The target was an acyl-CoA thioesterase from Alphaproteobacteria.

Target sequence: MNTLVEKCGRQPSIRTVPMPSDLNANGHIFGGWILSQMDLAAGGEAISYCNGPVATVAITGMQFHQPVLPGDLLSVYTDVVKVGTTSITIHIEVMVLRRGNDKEIKVTEGDFVFVSLDEAHRPKKIDKEA

Starting minibinder sequence: MTLRELLAEARRQGDSSLDAFLRFARLGENPKARIRPDGELELRYEADGFPRVFTAAVPDPESELVRRVRAALSQ

The two are predicted to dock like this:
Amino acid sequence: MNTLVEKCGRQPSIRTVPMPSDLNANGHIFGGWILSQMDLAAGGEAISYCNGPVATVAITGMQFHQPVLPGDLLSVYTDVVKVGTTSITIHIEVMVLRRGNDKEIKVTEGDFVFVSLDEAHRPKKIDKEA
Amino acid sequence: MTLRELLAEARRQGDSSLDAFLRFARLGENPKARIRPDGELELRYEADGFPRVFTAAVPDPESELVRRVRAALSQ
């Protein structure tokens, strides 16, 4: 079993490899860099869902389960878990496929809450039936 | 200690939650920190004209590093 489809099984929002500048002196990837990848992935899904600009208003339940290491293939998976009148909550799981492993492992997770915005940068209703 | 020095220490300890926390505290406006009753570290700040909340579990909410982070941020 050697393909990414066979090893991962899910379509990620982002798939990337950490760059050397993202490493601390111990060779672990910064938590802040991981969070920025999560923000990019969640923001993209929120913009697509809301069909317009959004603003992040909360990041909650963040857990850093395991370090991310050089050579890891990092995949960010997003799921819409709640849609309010003007807000959307996206759950994010960060998985890595590590050299020598045939399954991904979860390294980080959290929830991002966005507000949908109109052209005046005010909260806008999210309309799923349009 | 400055926020830059605290971030360097969080990275030396491998504390990804404090690393992420300090990144936002340095980039946001009017950052305020507290420990929630459940032991999570909470950052409230402003960005892009909106208030934001960040929360994360930390290994030891009573650690010296956490105490210094809270002292460095205004309440």

All structures and changes in binding described here were predicted, not measured.

With the replacement R11V in the binder's first helix, predicted binding was far poorer. R11 had rested against target F30 and hydrogen-bonded through its backbone to target N24. The variant could not be placed reliably on the target. Valine retains the backbone groups, so its shorter reach toward F30 was one plausible cause.

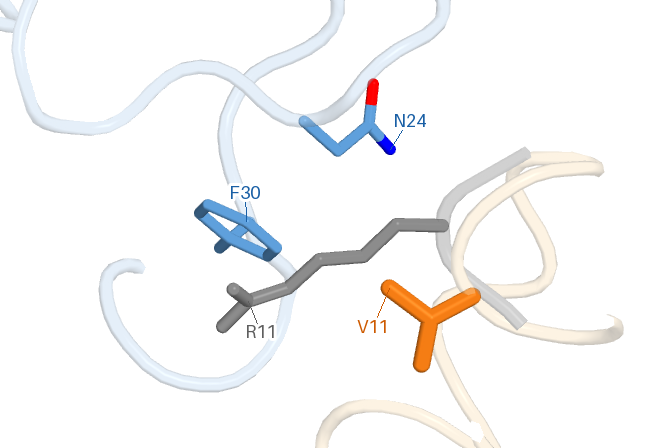
R11V beside target N24 and F30, with the old side chain in gray, the new one in orange and target residues in blue. Each close-up shows one of several predicted models, with close polar atoms joined by dashes; the description keeps to bonds found in a majority of the models.

S16K, in the second helix, left the parent sequence as the better predicted binder. The small serine had lain against target F64. No dependable binding arrangement emerged with lysine, whose long, charged side chain may have been hard to accommodate beside that aromatic ring.

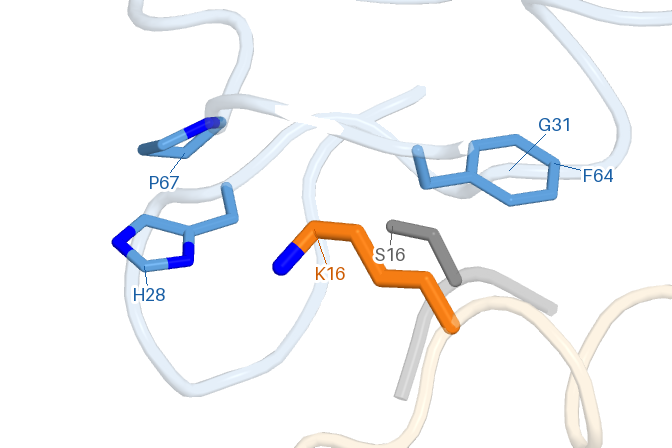
S16K with target H28, G31, F64 and P67.

Once V53H was in the binder's third strand, computed affinity was essentially unchanged. Histidine preserved the main-chain hydrogen bonds to target V57 and I59, which do not require a particular side chain. Contacts from binder D19 to target G31 and binder A20 to target L35 lapsed without evident cost.

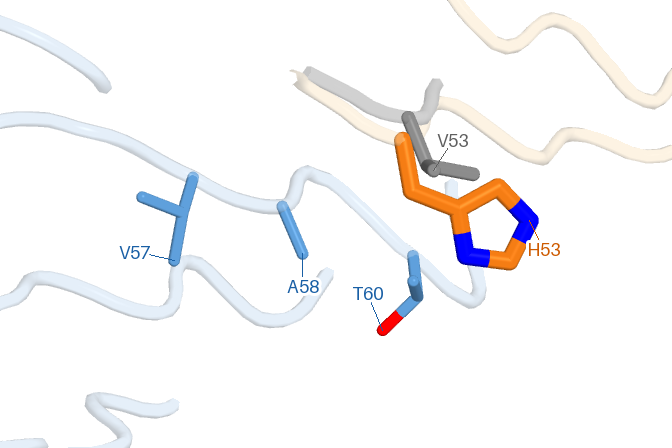
V53H with target V57, A58 and T60.

F24V, in the second helix, sent predicted binding sharply up, and this variant became the parent sequence. Phenylalanine had pressed against target L35 and I59, whereas valine only grazed L35. Binder R11 gained a main-chain hydrogen bond with target A25, while binder D19 lost its bond to the backbone of target G31. The contacts alone did not explain so large a gain, but the bulky ring may have kept the helix from seating well.

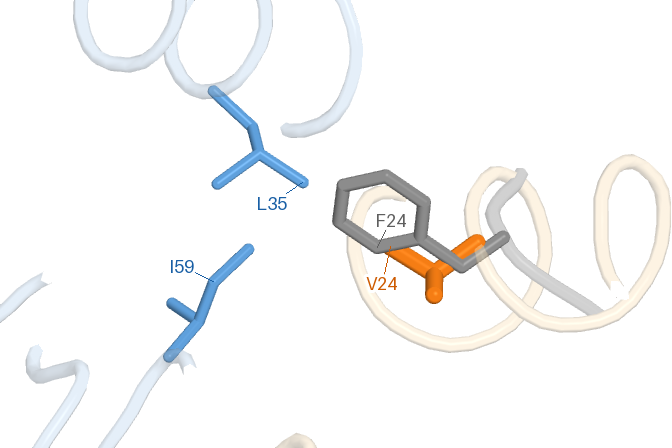
F24V with target L35 and I59.

When R23S was made at the neighboring position, modelled binding was comparable, and the parent sequence was retained. Arginine had leaned on target G32, which serine scarcely reached, and binder D19 recovered its hydrogen bond to the backbone of target G31. Either the arginine contact was worth little or the two changes offset each other.

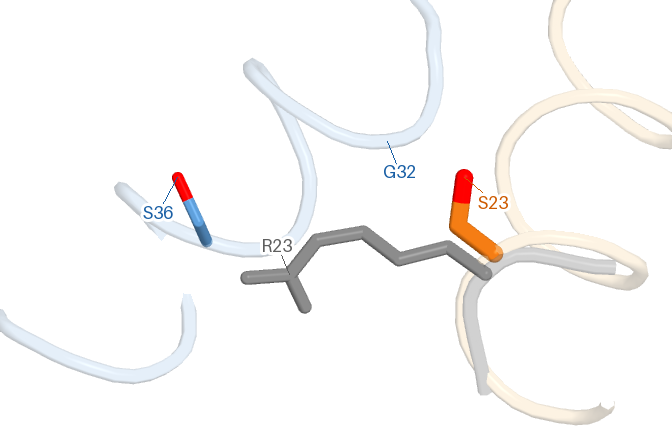
R23S with target G32 and S36.

The R52S variant was predicted to outperform the parent sequence and was carried forward. In the third strand, arginine had contacted target T56 and V57 and hydrogen-bonded to the T56 backbone. Serine kept only the V57 contact, but binder F50 now also reached target V115 and P123. The shorter side chain may have let that ring settle into a hydrophobic patch worth more than the lost bond.

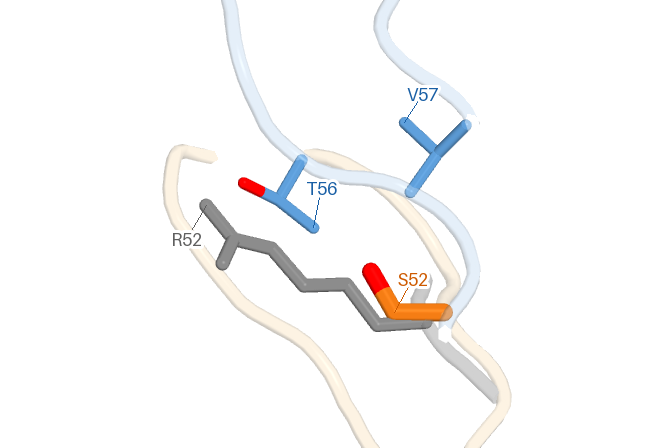
R52S with target T56 and V57.

With A56V added further along the strand, computed affinity was higher, and this replacement was also kept. Alanine had only brushed target M62, whereas valine fitted against both M62 and F64 of the target. Its extra methyl groups probably filled space on this nonpolar surface, and its branched shape suits a strand. Binder S17 meanwhile drew away from target F64.

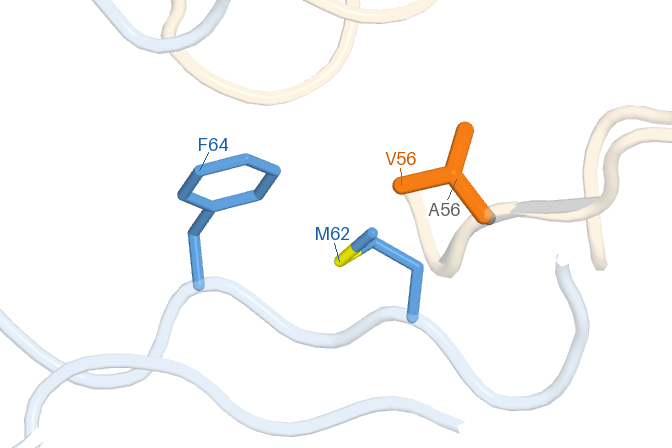
A56V with target M62 and F64.

A20Y, in the second helix, brought predicted binding far below that of the parent sequence. Alanine had been tucked against target L35 and F64, and the variant yielded no trustworthy model of the complex. A space suited to a methyl group was probably too tight for a phenolic ring.

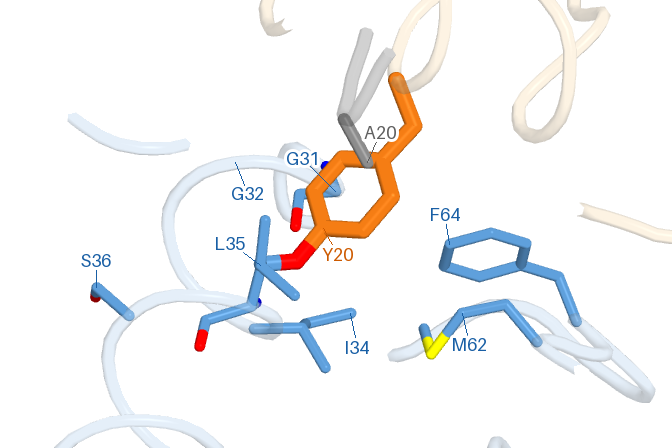
A20Y amid target residues including G31, G32, L35, M62 and F64.

When D19G was made in the same helix, binding was expected to be poorer. In the parent sequence, aspartate lay against target F30 and G31 and hydrogen-bonded to the backbone of target G32. Glycine made only faint contact with F30 and G32. Binder L7 and R23 gained contacts with target F30, and binder R11 bonded to the backbone of target L23, but these apparently did not make up for the missing side chain. Glycine may also have loosened the helix.

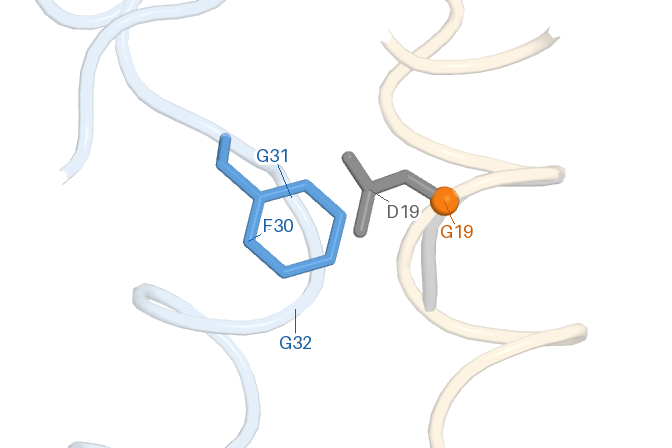
D19G with target F30, G31 and G32.

The S17A variant matched the parent sequence as a predicted binder and was not adopted. Alanine turned the marginal contact between this second-helix position and target F64 into a closer one. That seemed to add little, perhaps because binder S16, A20 and V56 already covered the ring.

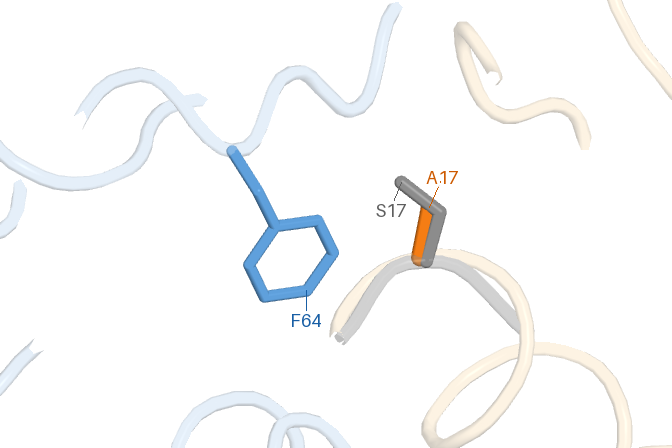
S17A with target F64.

Once D19H was in the sequence, modelled affinity was lower. Histidine kept the contact with target F30 and a hydrogen bond to the backbone of target G32, but no longer met target G31. Binder R11 gained contact with target N24 and bonds to the backbones of target S21 and L23. The G31 contact had lapsed harmlessly in V53H, so its loss was an incomplete explanation. Together with D19G, the result suggested that a compact carboxylate suited the start of this target helix, where backbone NH groups are typically exposed.

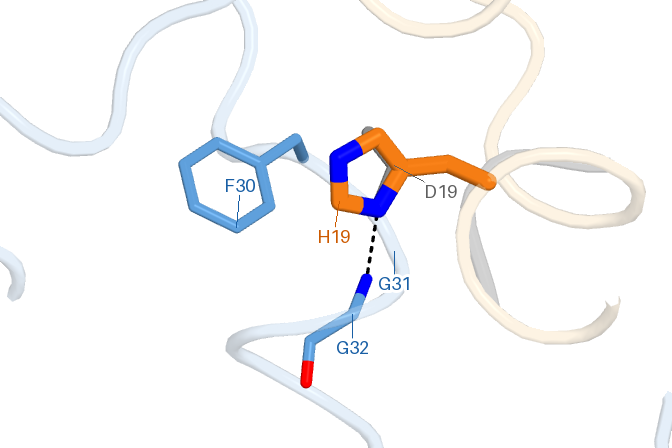
D19H with target F30, G31 and G32.

V66A, in the binder's third helix, left predicted binding flat. Neither valine nor alanine made persistent contact with the target, consistent with a position outside the interface.

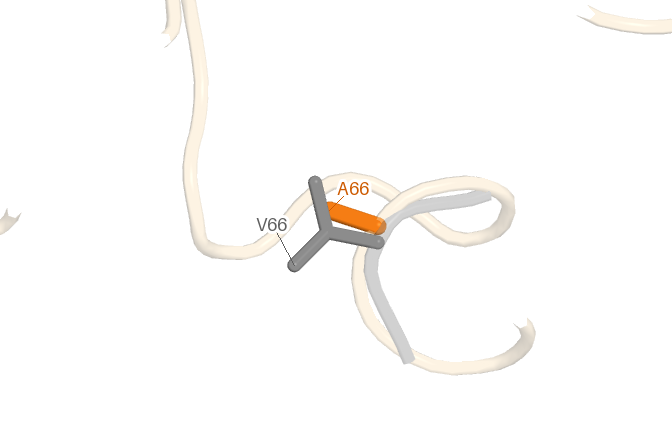
V66A, with no target residue near enough to be drawn.

With F54L in the third strand, binding was predicted to be comparable. Phenylalanine had spanned target L35, I59 and M62, while leucine met only I59. A smaller hydrophobic side chain appeared sufficient, although it offered no advantage and F54 stayed in the parent sequence.

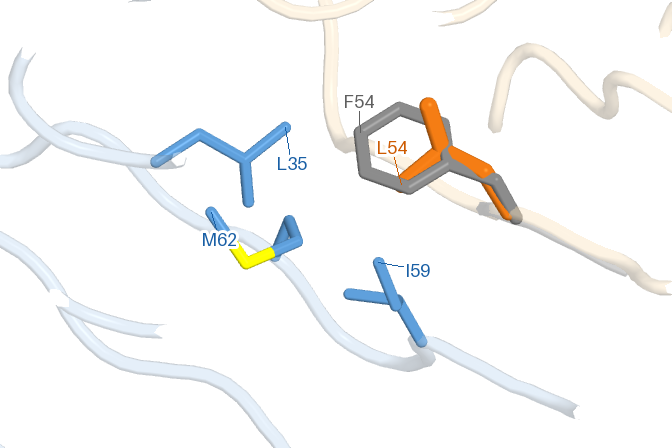
F54L with target L35, I59 and M62.

The V53E variant was computed to bind about as well as the parent sequence. Glutamate retained the main-chain bonds to target V57 and I59 and the contact with target A58, and additionally reached target T60. The similar results for valine, histidine and glutamate implied that this position contributed mainly through its backbone.

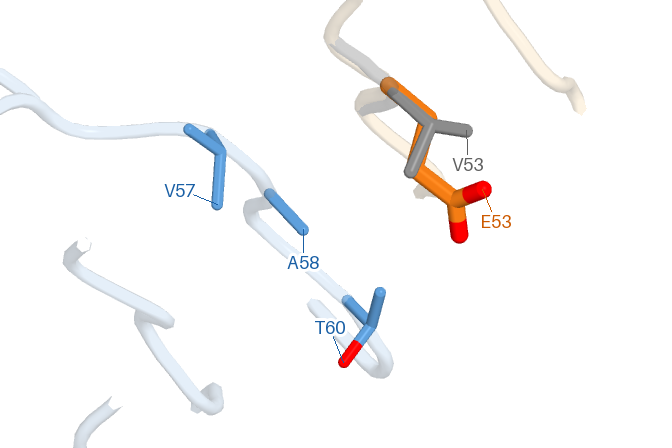
V53E with target V57, A58 and T60.

When R23S was introduced again, now alongside R52S and A56V, expected affinity was about the same. As before, serine gave up most of the contact with target G32, and binder D19 gained a hydrogen bond to the backbone of target G31. The strand replacements had apparently made the arginine no more important.

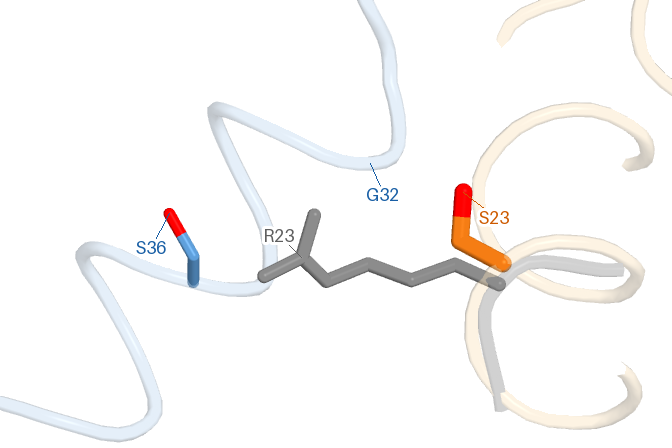
R23S beside target G32 and S36.

A57M, in the loop after the third strand, kept modelled binding level with the parent sequence. The main-chain hydrogen bond to target M62 persisted, and methionine added contact with target Q63. A flexible nonpolar side chain probably gained little from lying against this polar residue.

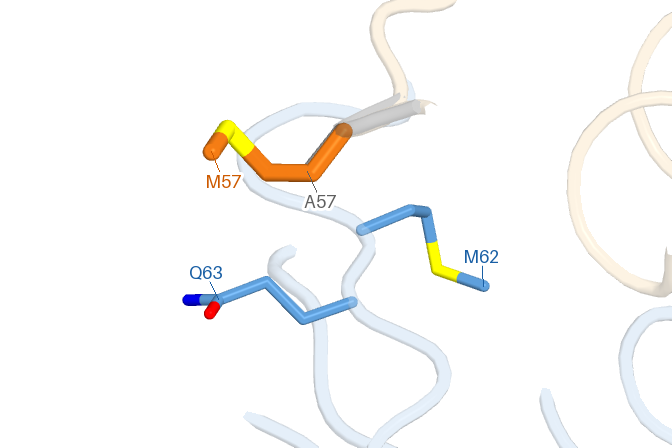
A57M with target M62 and Q63.

When F50P was made in the third strand, predicted binding was far poorer. Phenylalanine had occupied a hydrophobic patch formed by target A55, V57, V115, L117 and P123, and the variant had no well-defined position on the target. Proline is too small to cover the same surface and lacks a backbone NH, so both lost packing and a distorted strand could have contributed.

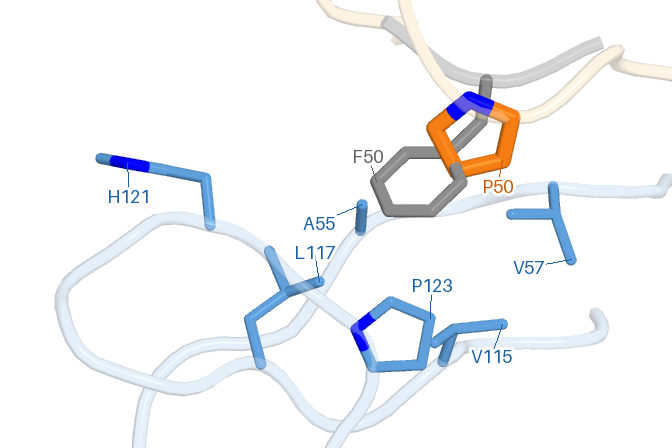
F50P with target A55, V57, V115, L117, H121 and P123.

The highest-ranked variant in the series combined F24V, R52S and A56V. It was predicted to bind far better than the starting sequence, and its interface was modelled with confidence.

Final sequence: MTLRELLAEARRQGDSSLDAFLRVARLGENPKARIRPDGELELRYEADGFPSVFTVAVPDPESELVRRVRAALSQ

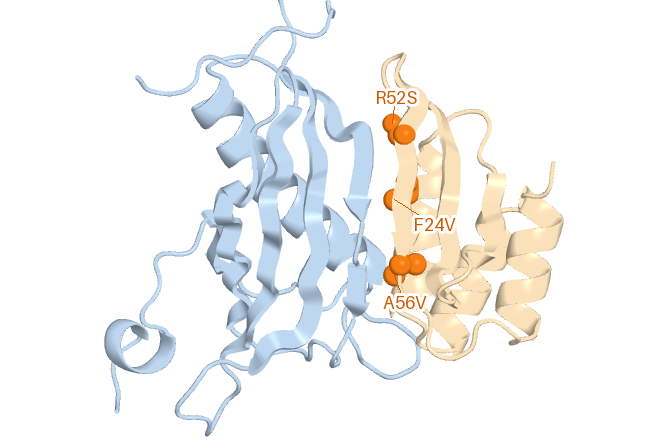
The whole final complex, with the target in pale blue, the binder in pale orange and side chains that differ from the start as orange spheres.

Overall, the predictions favored a binder that paired its backbone with the target strand running from V57 to M62, using binder positions 53, 55 and 57. The side chains tried at 53 and 57 made little difference. Hydrophobic packing flanked this pairing, with binder F50 in the patch around target V115, L117 and P123, phenylalanine or leucine at binder position 54 against target I59, and valine at binder position 56 against target M62 and F64. At binder position 52, a small serine was preferred to arginine.

On the binder's helices, the predictions favored arginine at 11 beside target F30, aspartate at 19 near the backbone of target G31 and G32, and compact residues at 16, 20 and 24 facing the surface formed by target L35 and F64. Binder positions 17, 23 and 66 tolerated the replacements tried. The changes to avoid in the binder were long or bulky side chains at 16, 20 and 24, valine at 11, glycine or histidine at 19, and proline at 50.